# Shaping a nanobody against a bacterial cupin

The target is a bacterial cupin with this sequence: MFTKSNFRSYKSLLPGVKMRPLAFEEQSIMCEFELQKGSELPPHSHPYEQTGYLLSGRLNFRIDNEWVIAEPGDSWCIPSTIEHQVEVLEDAKVLEVFTPIRPDYLPDEKER

The starting nanobody, numbered sequentially rather than by an antibody scheme, is: EVQLVESGGGLVQPGGSLRLSCAASGFTFTTGSIIGWVRRAPGKGEELVARLIQSTGKTYYADSVKGRFTISADISKNTAYLQMNSLRVEDTAVYYCARAVYDRERYPWYEIWGQGTLVTVSS

Computed backbone of the complex, before any changes:
């Protein structure tokens, strides 16, 4: 599929963490995250491989037991089931691709 | 059914104080909660005002409110608070409580928002 910018609205996942689906088909979903400074994605894991790219802002990532600062242009791939955590240091925009597709991130039928 | 209800909003003069409450109903969650206060002023976007991670006690405050606002929670009552001191006209907004209940090894996370409480700071 092809999706124009701003076609879908953001939905809130956590205080200061918003997500919108961009593009998807059968195997993967690309999402855009808007992250406010001071928010946190706490330690968590899931059965989805997560490939990301930082468009703007600044993040402090923990992937497994290693902390790393992400800056615009940086990328990551978090294997399925690996624990990770994110502290948002500056208002950020992130692209992330999940494989297999996450059903909970699919848009409502009216926005497809 | 899980629900959040904010209270304690109203009209207050500059320099005044208010305490907002955010009461949850439903299952009690003890350690997995992230609590946030988000405000929306008329014609403006959302601003994360304060955030508390209950498991660690870690807090965040927006620069605009730091030193004036205090977030807290009473786990036994499933209630969060925002103490707002030294209020300014620019603090006028609808204040929303959000409570994310996450599981470290489960998905999706469960986020609940209140309907908001209006705070008006005006002479």
């Amino acid at each position: 599929m092809f999706t124009k910018s701003n076609f879908r609205s953001y939905k809130s996942l956590l205080p200061g963490v918003k997500m919108r689906p961009l593009a998807f088909e059968e195997q993967s979903i690309m999402c855009e995250f808007e992250l406010q400074k001071g928010s946190e994605l706490p330690p968590h894991s899931h059965p989805y491989e997560q490939t990301g790219y930082l468009l703007s802002g600044r993040l402090n990532f923990r992937i497994d037991n290693e902390w790393v600062i992400a800056e615009p242009g940086d990328s990551w791939c978090i294997p399925s089931t690996i624990e990770h955590q994110v502290e948002v240091l500056e208002d950020a925009k992130v692209l992330e691709v999940f494989t297999p597709i996450r059903p909970d991130y699919l848009p409502d039928e009216k926005e497809r | 059914e899980v629900q959040l209800v904010e209270s304690g909003g109203g009209l207050v003069q500059p320099g005044g104080s208010l305490r907002l409450s955010c009461a949850a109903s439903g299952f009690t969650f003890t350690t997995g909660s992230i609590i946030g206060w988000v405000r929306r002023a008329p014609g403006k976007g959302e601003e994360l005002v304060a955030r508390l991670i209950q498991s660690t006690g870690k807090t965040y405050y927006a620069d605009s409110v730091k030193g004036r606002f205090t977030i807290s929670a009473d786990i036994s009552k499933n209630t969060a608070y925002l103490q707002m001191n030294s209020l300014r006209v620019e603090d006028t907004a609808v204040y929303y409580c959000a409570r994310a209940v996450y599981d470290r090894e489960r998905y999706p996370w469960y986020e609940i928002w209140g309907q908001g409480t209006l705070v008006t700071v005006s002479s």

Every structure and binding outcome here is a computed prediction, with no laboratory measurement behind it.

## CDR1 and the base of CDR3

Does changing the binder's Ile34 to Val improve binding, or is it a liability? It is predicted to be a serious liability. Ile34, in CDR1, rests against the target's Pro42. Valine is just one carbon smaller, yet the variant cannot be placed reliably on the target, so there are no new contacts to explain the drop. The starting design remains the parent, the design on which the next variant is built.

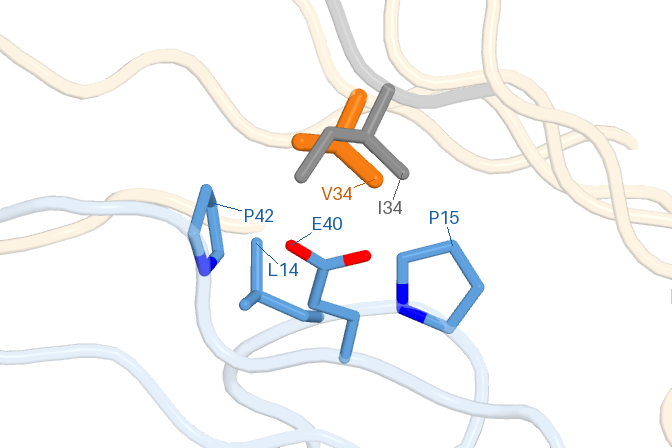
Ile34 to Val near target Leu14, Pro15 and Pro42, with the old side chain gray, the new one orange and target residues blue. These views use one predicted model apiece and draw its polar contacts as dashes; the discussion ignores those that don't recur across predictions.

Would Ile34 to Ala disrupt binding to the target? Yes, predicted binding is badly disrupted. Alanine offers only a methyl group where isoleucine reaches target Pro42, and again no dependable binding arrangement emerges. In this parent, the interface may rely on that nonpolar contact, and Ile34 stays.

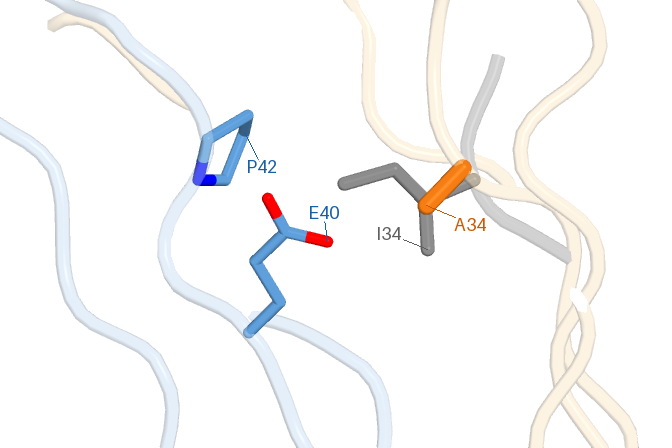
Ile34 to Ala, with target Glu40 and Pro42.

Might the Glu111 to Ile variant, altered in CDR3, be expected to bind more poorly? No; it is predicted to bind better. Glutamate lies along target Ser12, Leu13 and Leu14, hydrogen bonding to Ser12 and the Leu14 backbone. Isoleucine gives up those bonds but covers the same stretch and extends to Pro15, while the binder's Tyr102 leaves target Pro42. This largely hydrophobic patch probably suits a hydrocarbon better than a charge that must shed water. The variant becomes the parent.

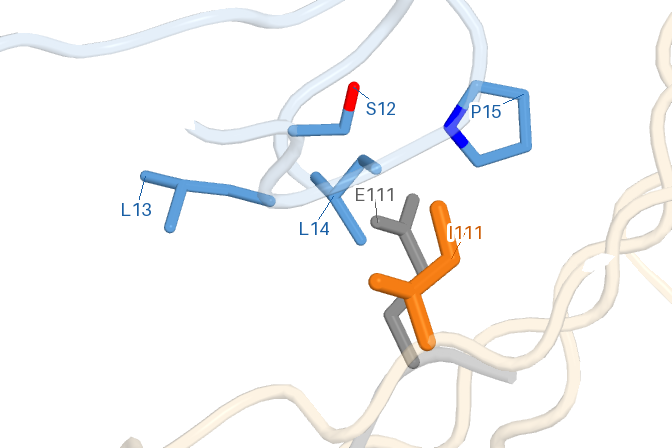
Glu111 to Ile beside target Ser12, Leu13, Leu14 and Pro15.

With Ile111 in place, how would Ile34 to Val change the binder's engagement with the target? It strengthens the modelled engagement. In this parent Ile34 touches target Pro15 and Pro42; valine keeps both and adds Leu14. The binder's Tyr107 also gains a backbone hydrogen bond to target Arg102.

The same substitution was very costly earlier, so its effect depends on its surroundings. Perhaps Ile111 secures the shared Leu14 and Pro15 patch enough for a smaller residue to settle in. Val34 is carried forward.

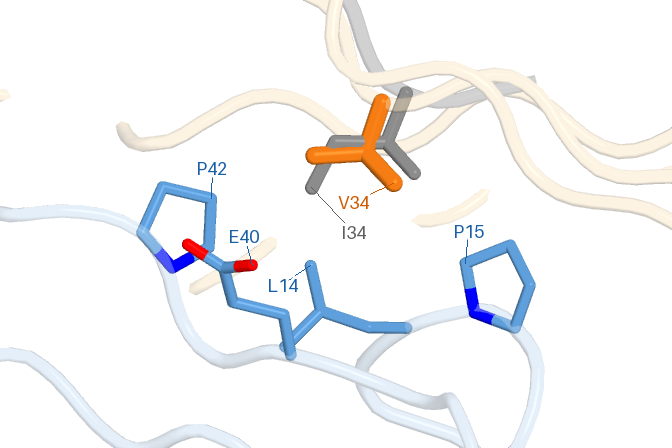
Ile34 to Val in the Ile111 background, with target Leu14, Pro15 and Pro42.

Is binding impaired by Ala98 to Ile? Yes, the prediction is severe impairment. Ala98, at the start of CDR3, only grazes target Pro15, and with isoleucine the complex has no trustworthy geometry. A light contact need not mean spare room: the branched side chain may crowd the interface or the binder's own loop. Ala98 is kept.

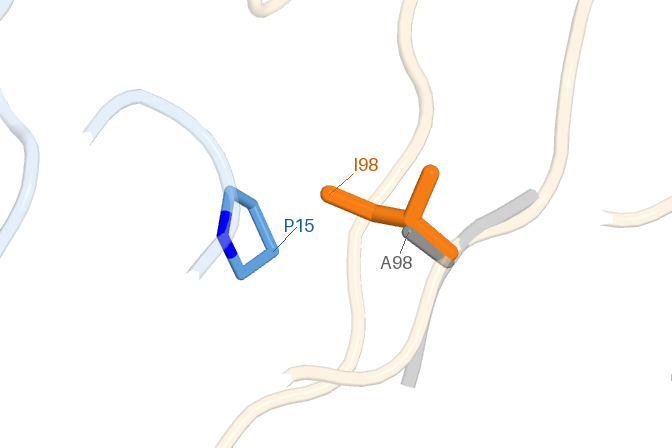
Ala98 to Ile near target Pro15, with the variant laid onto the parent's pose.

Say we engineer Ile111 to Val into the binder. Gain, loss, or no real change in binding? A large predicted loss. Valine still meets target Leu13 and Leu14 but no longer reaches Ser12 or Pro15. Elsewhere, the binder's Val34 loses target Leu14, its Leu48 picks up target Gly16, and its Glu46 trades a salt bridge with target Lys18 for hydrogen bonds to Ser12 and Gln36. The shorter side chain seems to let the interface shift, and the parent keeps Ile111.

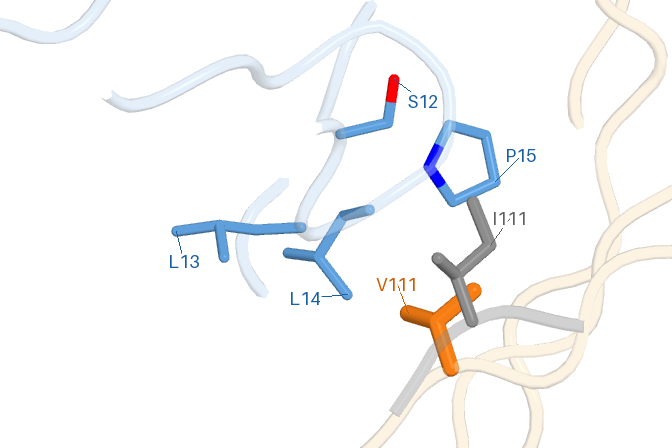
Ile111 to Val alongside target Ser12 through Pro15.

Does Ala100 to Ser, in CDR3, help binding or hinder it? It is predicted to help. Serine preserves alanine's contact with target Leu14 and adds a hydrogen bond to the backbone of Leu13. Even a hydrophobic strand has polar backbone groups, and satisfying one with little added bulk is the likely benefit. Ser100 joins the parent.

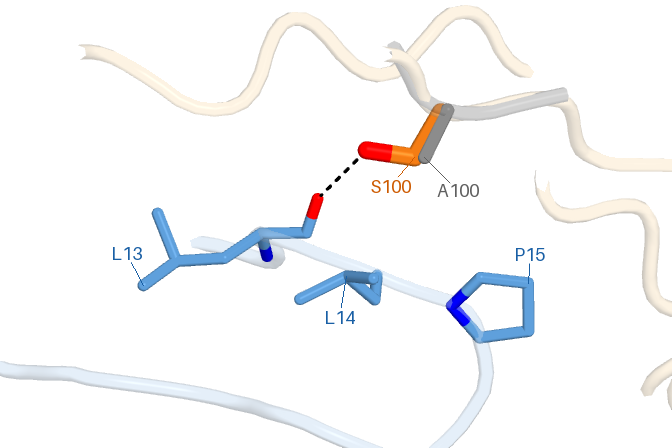
Ala100 to Ser, with target Leu13, Leu14 and Pro15.

## The middle of CDR3

Would Tyr102 to Leu disrupt binding? Yes, the computed binding is weaker. In the parent, the binder's Tyr102 lies against target His44 and hydrogen bonds to the Ser45 backbone. Leucine makes no such bond and hardly reaches His44. Either loss could matter, since the ring and hydroxyl disappear together. Tyr102 stays.

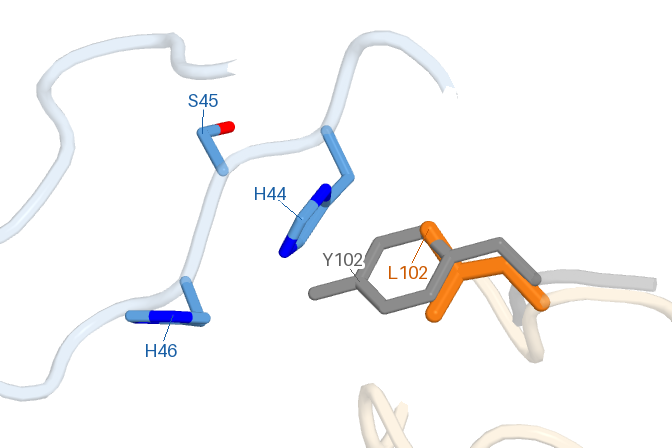
Tyr102 to Leu near target His44, Ser45 and His46.

Might Tyr107 to Arg make the binder hold the target more poorly? Yes, poorer binding is expected. Tyrosine sits against target His46 and Pro47 and makes a backbone hydrogen bond to target Arg102. Arginine finds no lasting partner, and the binder's Ile53 loses touch with target Pro42. A flexible, charged chain appears to be a poor replacement for a flat ring here, so the parent is unchanged.

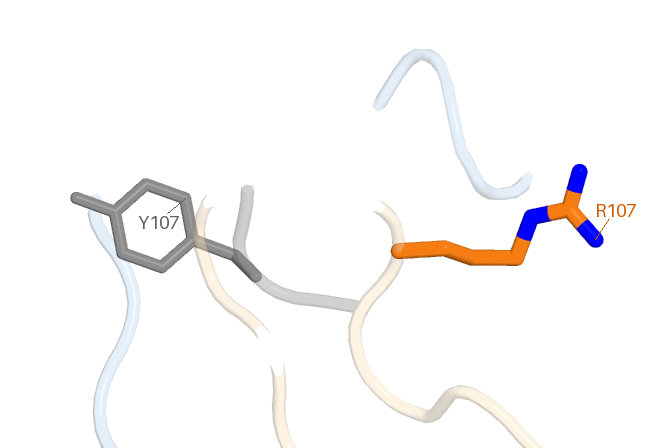
Tyr107 to Arg, with the parent laid onto the variant's pose and no target residue close enough to draw.

How would Pro108 to Gln change engagement with the target? It is predicted to strengthen it. Both residues lean on Asp104 in a target helix, so the local contact does not explain the gain. In CDR2, the binder's Arg51 acquires a salt bridge with target Glu40. Removing proline's backbone constraint may help the loop settle, though that is only an inference. Gln108 is adopted.

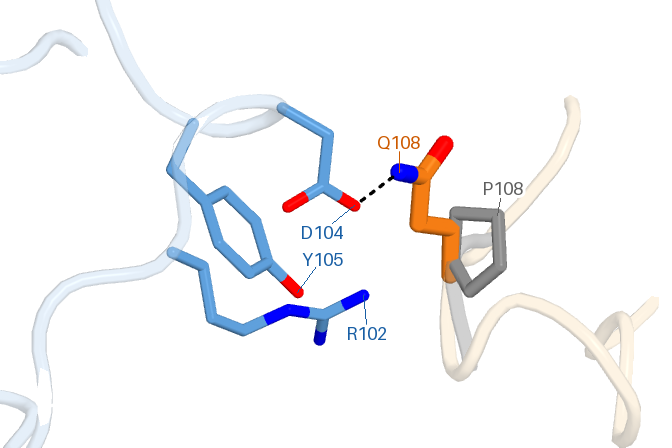
Pro108 to Gln, with target Arg102, Asp104 and Tyr105.

Is binding impaired by Tyr107 to Phe? No, predicted binding is preserved. Phenylalanine retains the contacts with target His46 and Pro47 and the backbone bond to Arg102, although the salt bridge from binder Arg51 to target Glu40 drops out. Read alongside the arginine variant, this suggests that the ring matters and the hydroxyl is dispensable. With no clear gain, the parent keeps Tyr107.

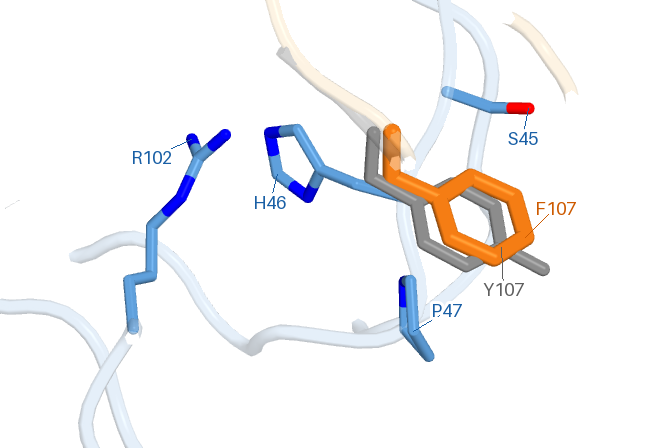
Tyr107 to Phe beside target His46, Pro47 and Arg102.

## The target's Ser12 to Pro15 stretch

Say we put Ile111 to Trp into the binder. Is that a gain, a loss, or no real change? A heavy loss is predicted. Isoleucine in this parent fits along target Ser12, Leu13 and Leu14, whereas the tryptophan variant has no convincing placement. Since valine also fares badly, the site seems to select for size and shape as well as hydrophobicity. Ile111 remains.

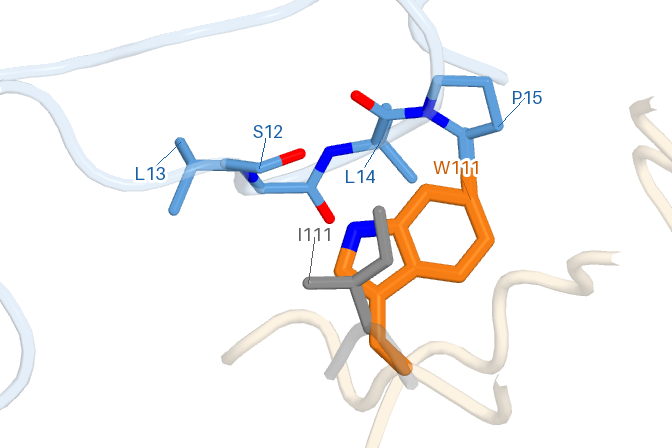
Ile111 to Trp, with target Ser12 through Pro15.

Does Ser100 to Tyr improve binding, or is it a liability? It is a major liability in the modelled complex. Tyrosine keeps target Leu14, reaches Pro15 and Pro42, and bonds to the backbone of Glu40 instead of Leu13. The binder's Val38 and Glu46 also gain contacts, but its Val34 loses target Leu14 and Pro15, and its Leu48 no longer rests against target Gln36. The big ring probably displaces Val34, making new contacts at the expense of better ones. Ser100 is retained.

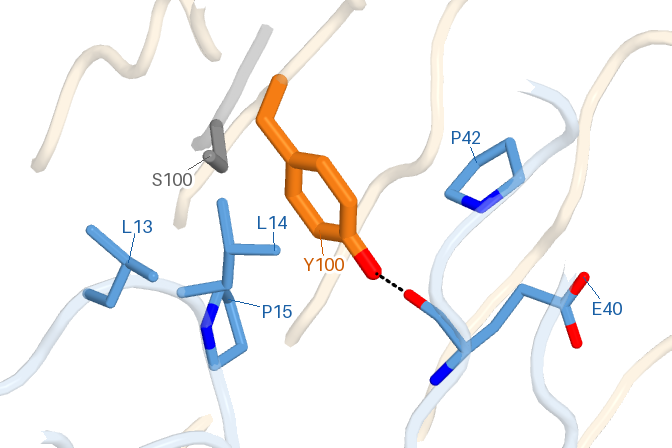
Ser100 to Tyr among target Leu13, Leu14, Pro15, Glu40 and Pro42.

## Across CDR3 and CDR2

Would Tyr102 to Phe disrupt binding to the target? No, computed binding looks undisturbed. Phenylalanine gives up the hydrogen bond to the target's Ser45 backbone but stays against His44. That points to the loss of ring contact as the likelier reason leucine fares worse here. The parent continues with Tyr102.

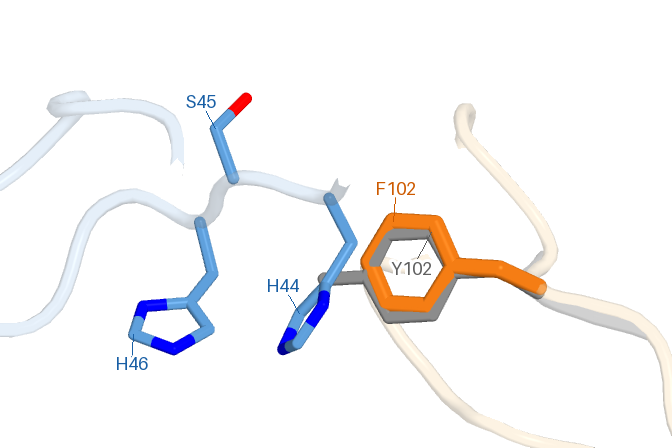
Tyr102 to Phe near target His44, Ser45 and His46.

Might the Gln108 to Asn variant bind more poorly? No; similar binding is expected. The shorter amide leaves target Asp104 to touch and hydrogen bond with Tyr105. The salt bridge between binder Arg51 and target Glu40 again disappears without clear cost, making it a doubtful explanation for glutamine's advantage over proline. Gln108 stays.

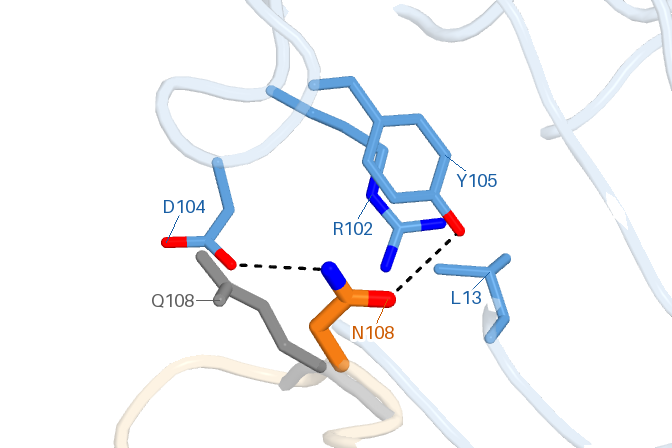
Gln108 to Asn, with target Leu13, Arg102, Asp104 and Tyr105.

How would Ile53 to Leu, in CDR2, alter engagement? It leaves predicted engagement about the same. Isoleucine touches target Glu40 and Pro42, while leucine, equal in size but differently branched, touches only Glu40. The Pro42 contact from this position appears to contribute little. Ile53 is left in place.

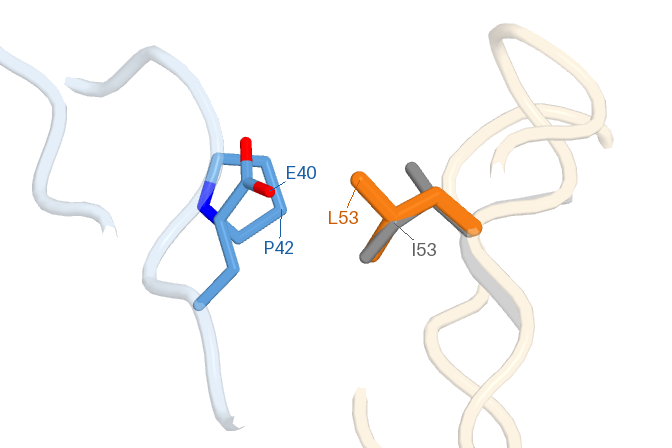
Ile53 to Leu beside target Glu40 and Pro42.

Is binding impaired by Trp109 to Leu, in CDR3? Yes, it is predicted to be greatly impaired. Tryptophan's broad ring system spans two target segments, meeting Leu13 and Leu14 on one and Pro42 and His44 on the other. Leucine merely brushes the first pair. The binder also loses Ser100's bond to target Leu13 and the packing of Leu48 against target Gln36 and of Ile53 against target Pro42. Trp109 thus seems to brace the wider interface, and it is kept.

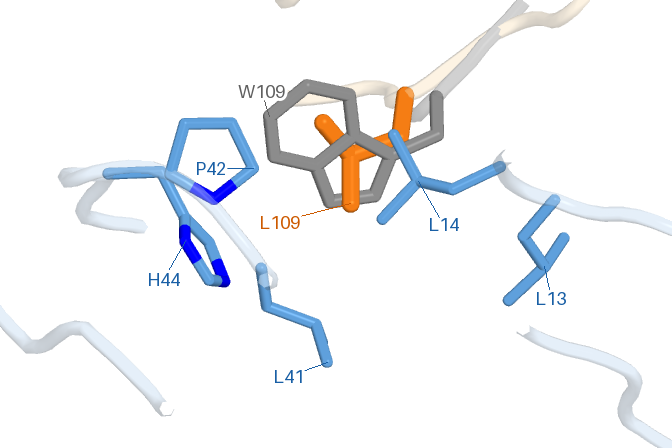
Trp109 to Leu among target Leu13, Leu14, Pro42 and His44.

Say we introduce Arg106 to Lys in CDR3. Does binding rise, fall, or hold level? No real change is predicted. Neither side chain makes a persistent contact with the target, and both carry a positive charge, so there is probably little to disturb. Arg106 stays.

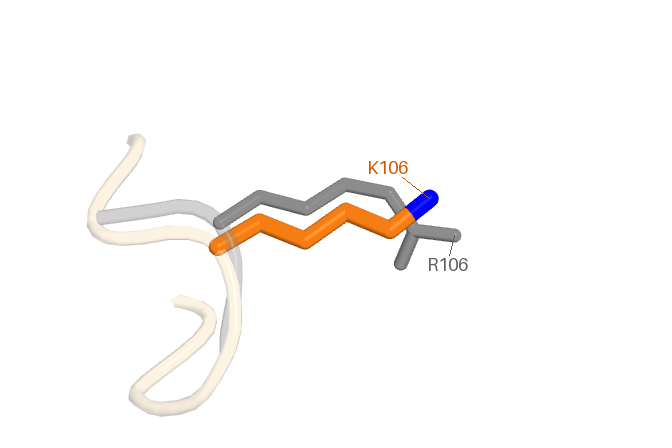
Arg106 to Lys, with no target residue near enough to draw.

## What the cupin surface wants

The best design overall combines Ile34 to Val, Ala100 to Ser, Pro108 to Gln and Glu111 to Ile, and it is predicted to bind far better than the starting nanobody. Its sequence is: EVQLVESGGGLVQPGGSLRLSCAASGFTFTTGSVIGWVRRAPGKGEELVARLIQSTGKTYYADSVKGRFTISADISKNTAYLQMNSLRVEDTAVYYCARSVYDRERYQWYIIWGQGTLVTVSS

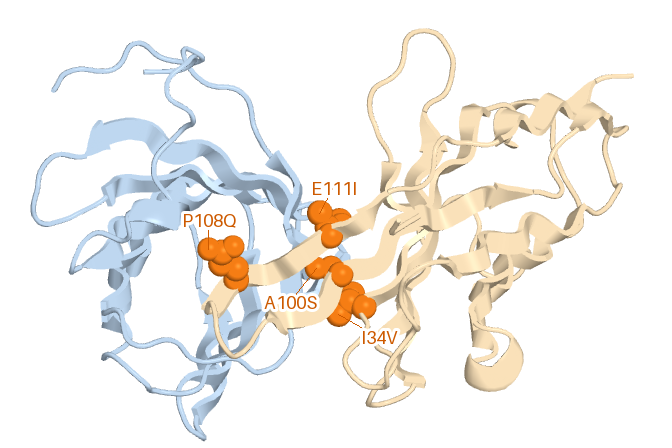
The whole final complex, with the target pale blue, the binder pale orange and side chains that differ from the start as orange spheres.

The predictions favor closely fitted hydrophobic cover over the target's Ser12 to Pro15 stretch and Pro42. On the binder, that means tryptophan at 109, isoleucine at 111 and, once Ile111 is present, valine at 34. Nearby positions do best small, with alanine at 98 and a serine at 100 that can bond to the target's backbone.

Along the target's His44 to Pro47 loop, they favor aromatic rings at binder positions 102 and 107, where tyrosine and phenylalanine serve about equally. Position 108 prefers glutamine to proline and accepts asparagine, while 53 and 106 tolerate conservative substitutions. The modelled interface also includes salt bridges from binder Lys58 to target Glu40 and Glu87 and from binder Asp63 to target Lys37, though no variant tests their worth.

The predictions argue against bulky residues at binder positions 98 and 100, valine or tryptophan at 111, and replacing the rings at 102, 107 or 109 with nonaromatic side chains.